The target was the DNA/RNA-binding protein Alba from the DPANN group.

Target sequence: MPENKPENDNVVLIGKKPTIGYVLAVLTQLSQGAKEVVIRARGKQIARAVTVLELLKRKYRPDIKTKSITTSTEDVPKEDGKVTKVSAIEIIVEA

Starting nanobody, numbered sequentially along the chain: QVQLVESGGGLVQPGRSLRLSCAASGYGSEILLMAWYRQAPGKQRELVASINIFGSTNYADSVKGRFTISRDNGKNTVYLQMNSLKPEDTAVYYCNVRATPYWGQGTQVTVSS

In silico complex, binder last:
């Protein structure tokens, strides 16, 4: 069953910036009191999301707990009004 | 074994300054984020300031312009320069690294006439 999202999401959206910046974004959210941080990525960025999690676990916050990892397919509108489907991941970590 | 040692607290009059230090030891890799928190009696612990490995800082609104966080990456040491102290700054101050949930004893800062 899907878990309810918190009202004030602490979400890190993985893009093309350096991976360490996303690791820092997770740590920054935790430092500001977030109990959970949600890491999201689509398509090619899914590998980077997994890399962010593994860097936290292996190196930069080894006591971090992985609450859940889920995958999905998202509908993304194209220029012509048609919809394309992309793979997505959601990783929830706890403080 | 990792250790965090806070120092520099004390009793001071309003308007005076203190400088806090925290030395982190036993860490096997670079420390991406270092921070100071404080907790007054009966209140929740709050973030005062943070600094990342690239030198970017964040401050609680209540301390902006009065407090300065800095770090010495060669020594894994974080500092908090506290100027223009007010009675509202009275608290136990804790350093923290990597946003971990583990806390030491802290250092007491008391601002009182």
């Amino acid at each position: 069953m899907p878990e309810n999202k918190p009202e004030n999401d602490n979400v890190v959206l993985i893009g093309k910036k350096p991976t360490i910046g996303y690791v820092l974004a997770v740590l920054t959210q935790l430092s500001q009191g977030a109990k959970e941080v949600v890491i999201r990525a689509r398509g090619k960025q899914i590998a980077r999301a997994v890399t962010v999690l593994e860097l936290l676990k292996r190196k930069y916050r080894p006591d971090i707990k992985t609450k859940s990892i889920t995958t999905s397919t998202e509908d993304v509108p194209k220029e012509d009004g048609k919809v394309t489907k992309v793979s997505a991941i959601e990783i929830i970590v706890e403080a | 074994q990792v250790q965090l040692v806070e120092s520099g607290g004390g009793l001071v009059q309003p308007g005076r300054s203190l400088r806090l230090s925290c030395a982190a030891s036993g860490y096997g890799s670079e420390i991406l984020l270092m921070a100071w928190y404080r907790q007054a009696p009966g209140k929740q612990r709050e973030l005062v300031a943070s600094i990342n490995i690239f030198g970017s800082t964040n401050y609680a609104d209540s301390v902006k312009g009065r407090f300065t966080i800095s770090r010495d990456n060669g020594k894994n040491t974080v500092y908090l320069q506290m100027n223009s102290l007010k009675p509202e700054d009275t608290a136990v101050y804790y350093c923290n690294v990597r946003a971990t949930p583990y806390w030491g004893q802290g250092t007491q800062v008391t601002v009182s006439s």

All structures and binding outcomes described here were computational predictions, and none came from an assay.

## Trial 1: N52T

With the starting nanobody as the template, the first replacement was N52T in CDR2, where Asn52 lay against the target's Leu24. The variant ranked about level with the template and was not kept. Thr52 rested on the same leucine, which suggested that a compact side chain could make this contact without needing asparagine's amide.

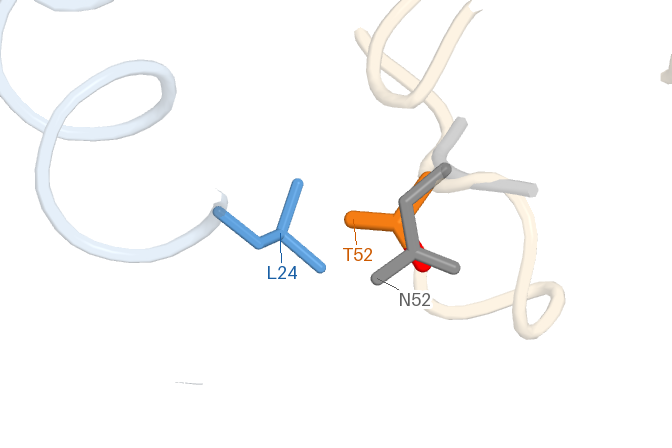
N52T beside the target's Leu24, with the old side chain in gray, the new one in orange and target residues in blue. In every panel, a dashed line is a polar contact in that particular model; the text counts only contacts that most of the models share.

## Trial 2: T100N

Thr100, in CDR3, only grazed Arg61 and Asp63 in a loop of the target. T100N was predicted to be neutral, so the template stood. Asn100 kept a faint contact with Arg61, while the binder's Arg98 traded its backbone hydrogen bond with Arg61 for a bond to the backbone of the target's Lys59. Neither polar side chain at position 100 seemed to offer the target much.

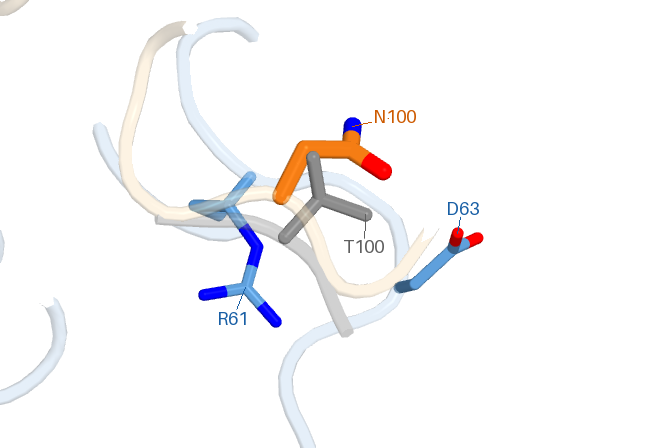
T100N with the target's Arg61 and Asp63.

## Trial 3: L33F

L33F changed a CDR1 leucine that leaned on Leu27, in a helix of the target. This variant ranked far lower and was discarded. It could not be placed reliably on the target, so there were no new contacts to examine. One plausible reading was that the larger, rigid ring did not fit where leucine had nestled against the helix.

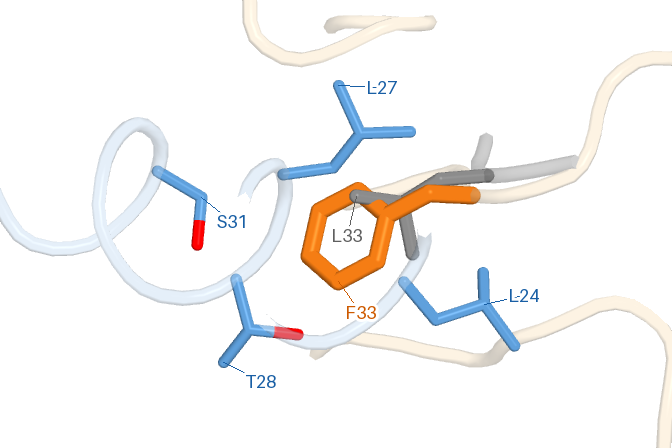
L33F near the target's Leu24, Leu27, Thr28 and Ser31.

## Trial 4: L32Y

Leu32 of CDR1 sat in a hydrophobic patch formed by the target's Ile20, Val23, Leu24, Leu27 and Tyr60. With L32Y, the nanobody was expected to be a much weaker binder, and the template was retained. No dependable binding arrangement emerged. Tyrosine is longer and flatter than leucine and ends in a polar hydroxyl, so it probably matched this largely aliphatic surface poorly.

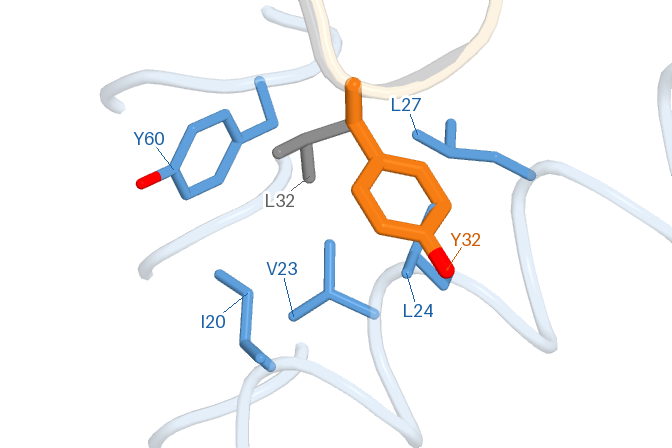
L32Y overlaid on the template's pose, with the target's Ile20, Val23, Leu24, Leu27 and Tyr60.

## Trial 5: F54T

In CDR2, F54T replaced a ring that covered the target's Ile20 and Leu24. The replacement was predicted to diminish binding sharply and went no further. The position of the variant on the target was uncertain. Threonine was presumably too short and too polar to shield those side chains from water as phenylalanine had.

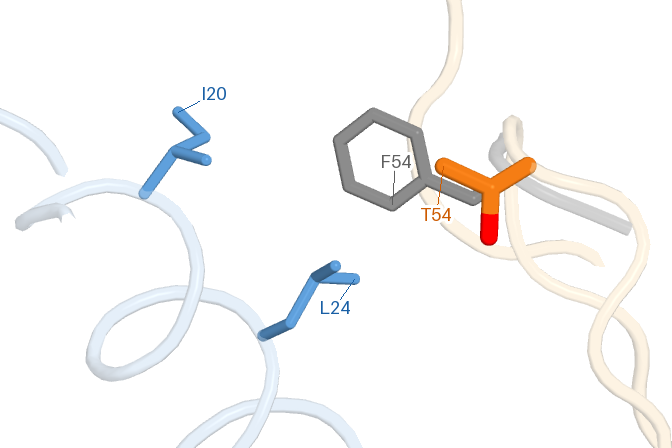
F54T superimposed on the template's pose, with the target's Ile20 and Leu24.

## Trial 6: N58T

Asn58, also in CDR2, made only glancing contact with the target's Gln32. N58T was expected neither to help nor to hurt, and it was not adopted. Thr58 brushed Gln32 just as lightly, as would suit a position on the rim of the interface, where a side chain mostly meets water.

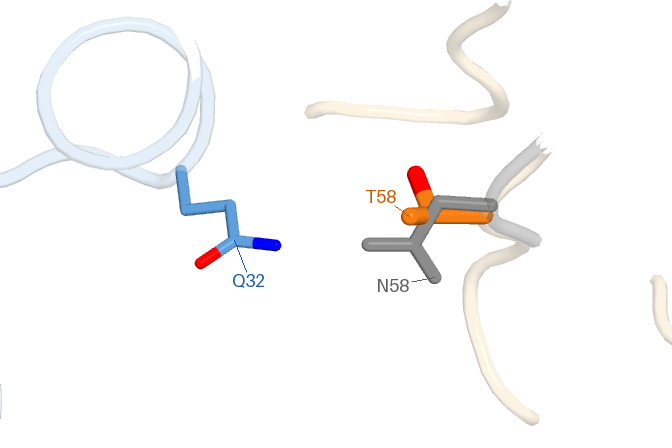
N58T and the target's Gln32.

## Trial 7: T100G

T100G removed the CDR3 side chain that skimmed the target's Arg61 and Asp63. The variant ranked higher and became the new template.

Gly100 itself hardly touched Arg61, but the binder's Pro101 now settled against Asp63. The binder's Arg98 also gave up its backbone hydrogen bond with Arg61 and bonded to the backbone of Lys59. That same switch had accompanied the neutral T100N, so it was unlikely to explain the gain alone. Glycine can adopt backbone angles that are difficult for other residues, and it may have let CDR3 lie more comfortably along the target's loop.

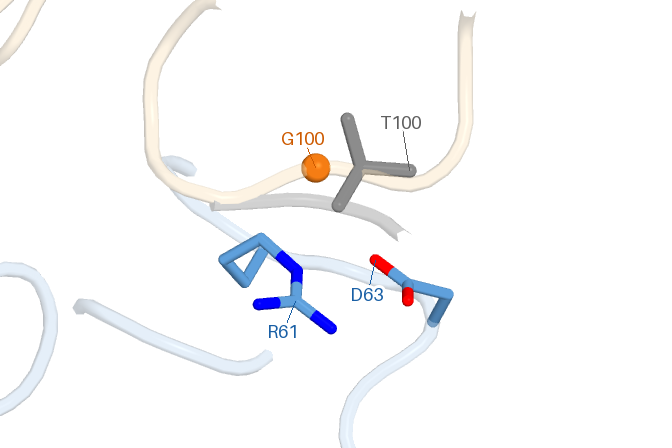
T100G with the target's Arg61 and Asp63.

## Trial 8: A99R

A99R altered the neighboring CDR3 residue. Ala99 fitted against the target's Leu30 and Ser31, and its backbone formed a hydrogen bond with Arg61. The replacement was predicted to be strongly deleterious, leaving the T100G template in place. The modelling gave no trustworthy complex. A site that suited a methyl group probably had no room for a long, charged side chain, and pushing the loop away would also have endangered the backbone bond.

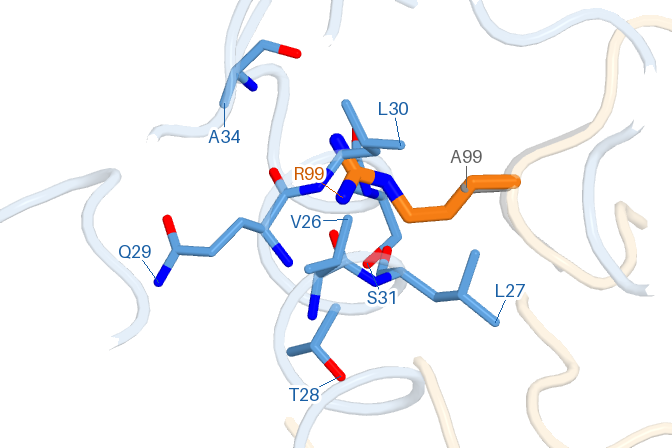
A99R laid onto the template's pose, with the target's Val26, Leu27, Thr28, Gln29, Leu30, Ser31 and Ala34.

## Trial 9: N58S

In the current template, Asn58 of CDR2 lightly brushed the target's Thr28 and Gln32. N58S left the ranking essentially unchanged and was not carried forward. Ser58 had no consistent contact with the target, and over in CDR1, Ser29 lost its contact with the target's Lys59. Since asparagine, threonine and serine all fared alike, position 58 appeared to contribute little.

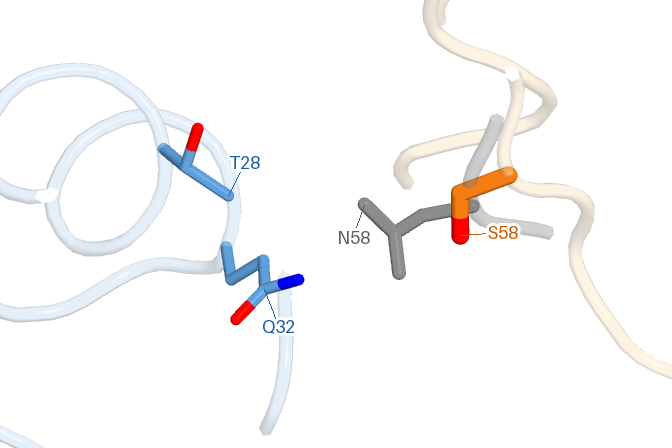
N58S near the target's Thr28 and Gln32.

## Trial 10: E30D

E30D shortened an acidic CDR1 side chain that lay against the target's Tyr60 and hydrogen-bonded to it. The predicted effect on binding was neutral, and Glu30 stayed in the template.

Asp30 kept a hydrogen bond to Tyr60 and added a salt bridge with the target's Lys59. However, it no longer lay closely against the tyrosine, and the binder's Ser29 lost touch with Lys59. The gains and losses may have cancelled. Exposed salt bridges also tend to be worth little, because water already solvates both charges well.

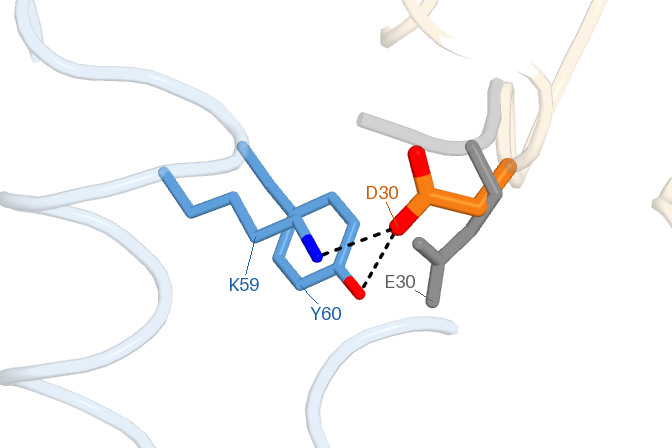
E30D with the target's Lys59 and Tyr60.

## Trial 11: L32R

L32R put arginine in place of the CDR1 leucine lodged among the target's Ile20, Val23, Leu24, Leu27 and Tyr60. It was expected to hurt binding severely and was dropped. No well-defined pose was found. Burying a charge is costly without an acidic partner, and this patch offered none. The length of arginine may have added to the mismatch.

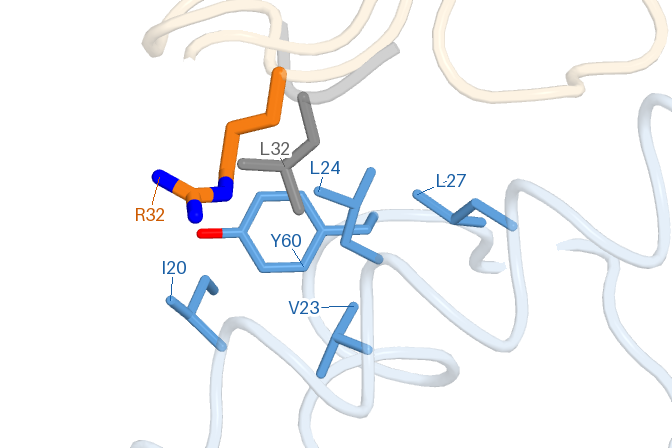
L32R overlaid on the template's pose, with the target's Ile20, Val23, Leu24, Leu27 and Tyr60.

## Trial 12: L32H

L32H tested histidine at the same site, where Leu32 met the target's Tyr60 and the aliphatic cluster of Ile20, Val23, Leu24 and Leu27. The variant ranked far below the template, which remained as it was. Its placement on the target was unresolved. Histidine is near leucine in size, so bulk alone was an unlikely explanation. Its flat, polar ring probably could not stand in for a branched hydrocarbon.

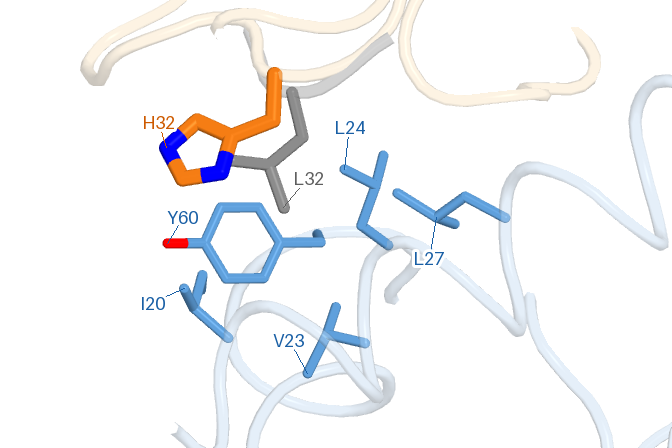
L32H superimposed on the template's pose, with the target's Ile20, Val23, Leu24, Leu27 and Tyr60.

## Trial 13: R98N

R98N changed the CDR3 arginine that ran alongside the target's Tyr60 and Arg61 and hydrogen-bonded to the backbone of Lys59. The replacement was predicted to boost binding greatly, and the variant, R98N+T100G, became the template.

Asn98 tucked against the target's Leu27 and formed a hydrogen bond with the backbone of Tyr60. The shorter side chain thus reached the hydrophobic patch while still finding a partner for its amide. Removing a positive charge from beside Lys59 and Arg61 may also have relieved repulsion, and asparagine has less flexibility to lose on binding. This trial could not separate those effects.

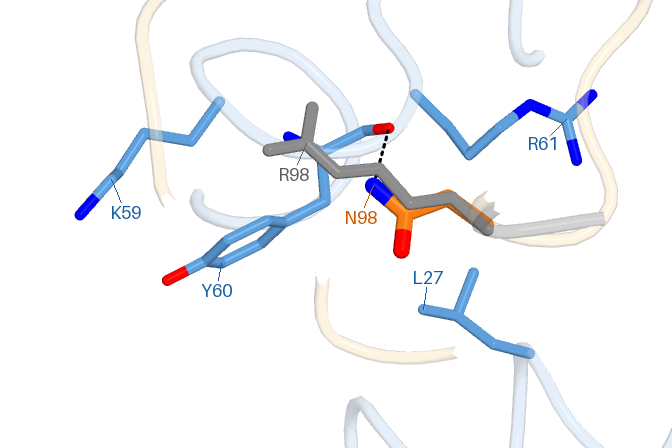
R98N with the target's Leu27, Lys59, Tyr60 and Arg61.

## Trial 14: N52F

Asn52 of CDR2 still rested on the target's Leu24 when N52F was introduced. The result was expected to be a weaker binder than the template and was set aside.

Phe52 touched both Leu24 and Thr28, but the binder's framework residue Tyr37 lost its close fit against the target's Ser31. Given that threonine had been tolerated here, the bulky ring may have wedged the nanobody slightly out of position, costing more than the added contact returned.

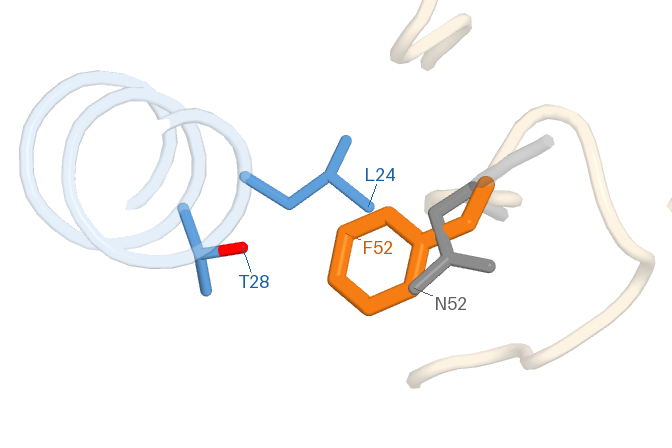
N52F beside the target's Leu24 and Thr28.

## Trial 15: L32F

L32F exchanged the CDR1 leucine for a nonpolar ring, at the site lined by the target's Ile20, Val23, Leu24, Leu27 and Tyr60. A large drop in binding was predicted, and the template kept Leu32.

Phe32 still reached Ile20, Val23, Leu24 and Tyr60, but it missed Leu27. The binder's Glu30 also lost both its hydrogen bond and its close contact with Tyr60. Hydrophobicity was apparently not enough. Together with the tyrosine, arginine and histidine variants, this suggested that the site depended on leucine's compact, branched shape.

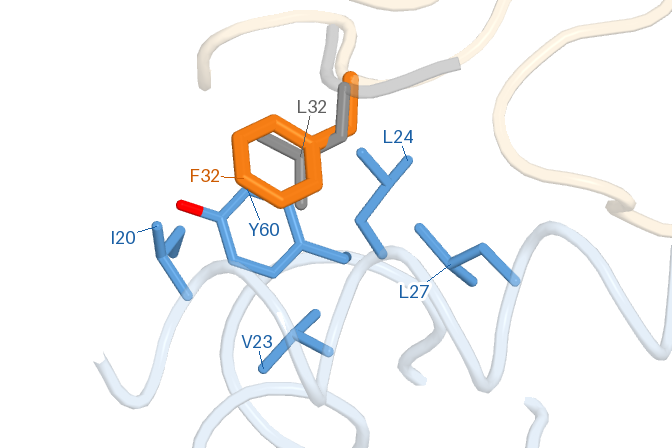
L32F among the target's Ile20, Val23, Leu24, Leu27 and Tyr60.

## Trial 16: P101T

P101T replaced the CDR3 proline that lay against the target's Asp63. The variant ranked about the same as the template and was not taken up.

Thr101 hydrogen-bonded to Asp63, and the binder's Ala99 gained a contact with the target's Leu27. Meanwhile, the binder's Leu32, Tyr37 and Phe54 lost contact with the target's Leu24, Ser31 and Ile20, respectively. The nanobody seemed to have shifted a little, trading one set of interactions for another.

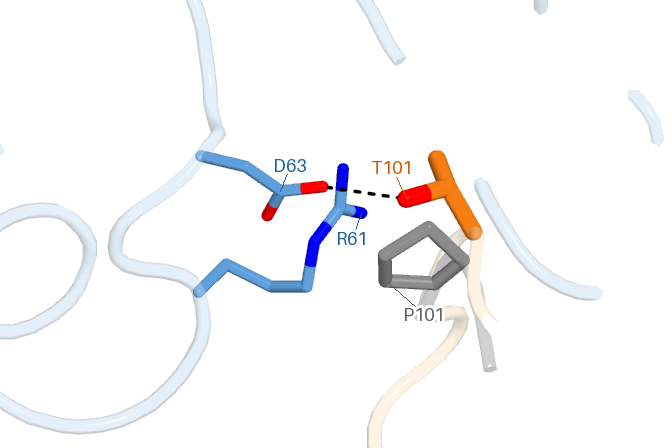
P101T near the target's Arg61 and Asp63.

## The final design

The best design was R98N+T100G. It ranked far higher than the starting nanobody, and its interface was predicted with confidence.

Final sequence: QVQLVESGGGLVQPGRSLRLSCAASGYGSEILLMAWYRQAPGKQRELVASINIFGSTNYADSVKGRFTISRDNGKNTVYLQMNSLKPEDTAVYYCNVNAGPYWGQGTQVTVSS

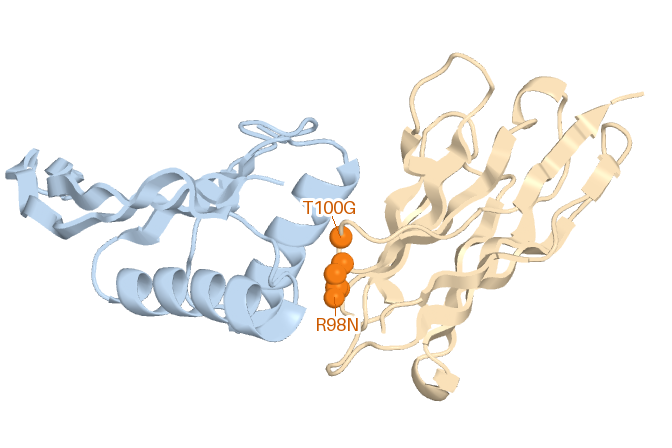
The whole final complex, with the target in pale blue, the binder in pale orange and the side chains that differ from the start as orange spheres.

## What the predictions favored

The predictions favored a binder that closely covered the target's helical patch of Ile20, Val23, Leu24, Leu27 and Tyr60. On the binder, that meant leucine at positions 32 and 33 and a large hydrophobic side chain, phenylalanine, at 54. Position 52 preferred a compact residue such as asparagine or threonine. Around this core, the binder's Glu30 bonded to the target's Tyr60, and the framework residues Tyr37 and Leu47, which were never varied, met Ser31 and Gln32.

In CDR3, the favored residues were small: asparagine at 98 to reach the target's Leu27 and the backbone of Tyr60, alanine at 99 against Leu30 and Ser31, and glycine at 100, probably for its backbone freedom. Binder positions 30, 58 and 101 tolerated the modest replacements tried, but new polar bonds at 30 and 101 brought no net predicted gain. The choices to avoid were rings or arginine at 32, phenylalanine at 33 or 52, a small polar residue at 54, and arginine at 98 or 99, close to the target's Arg61.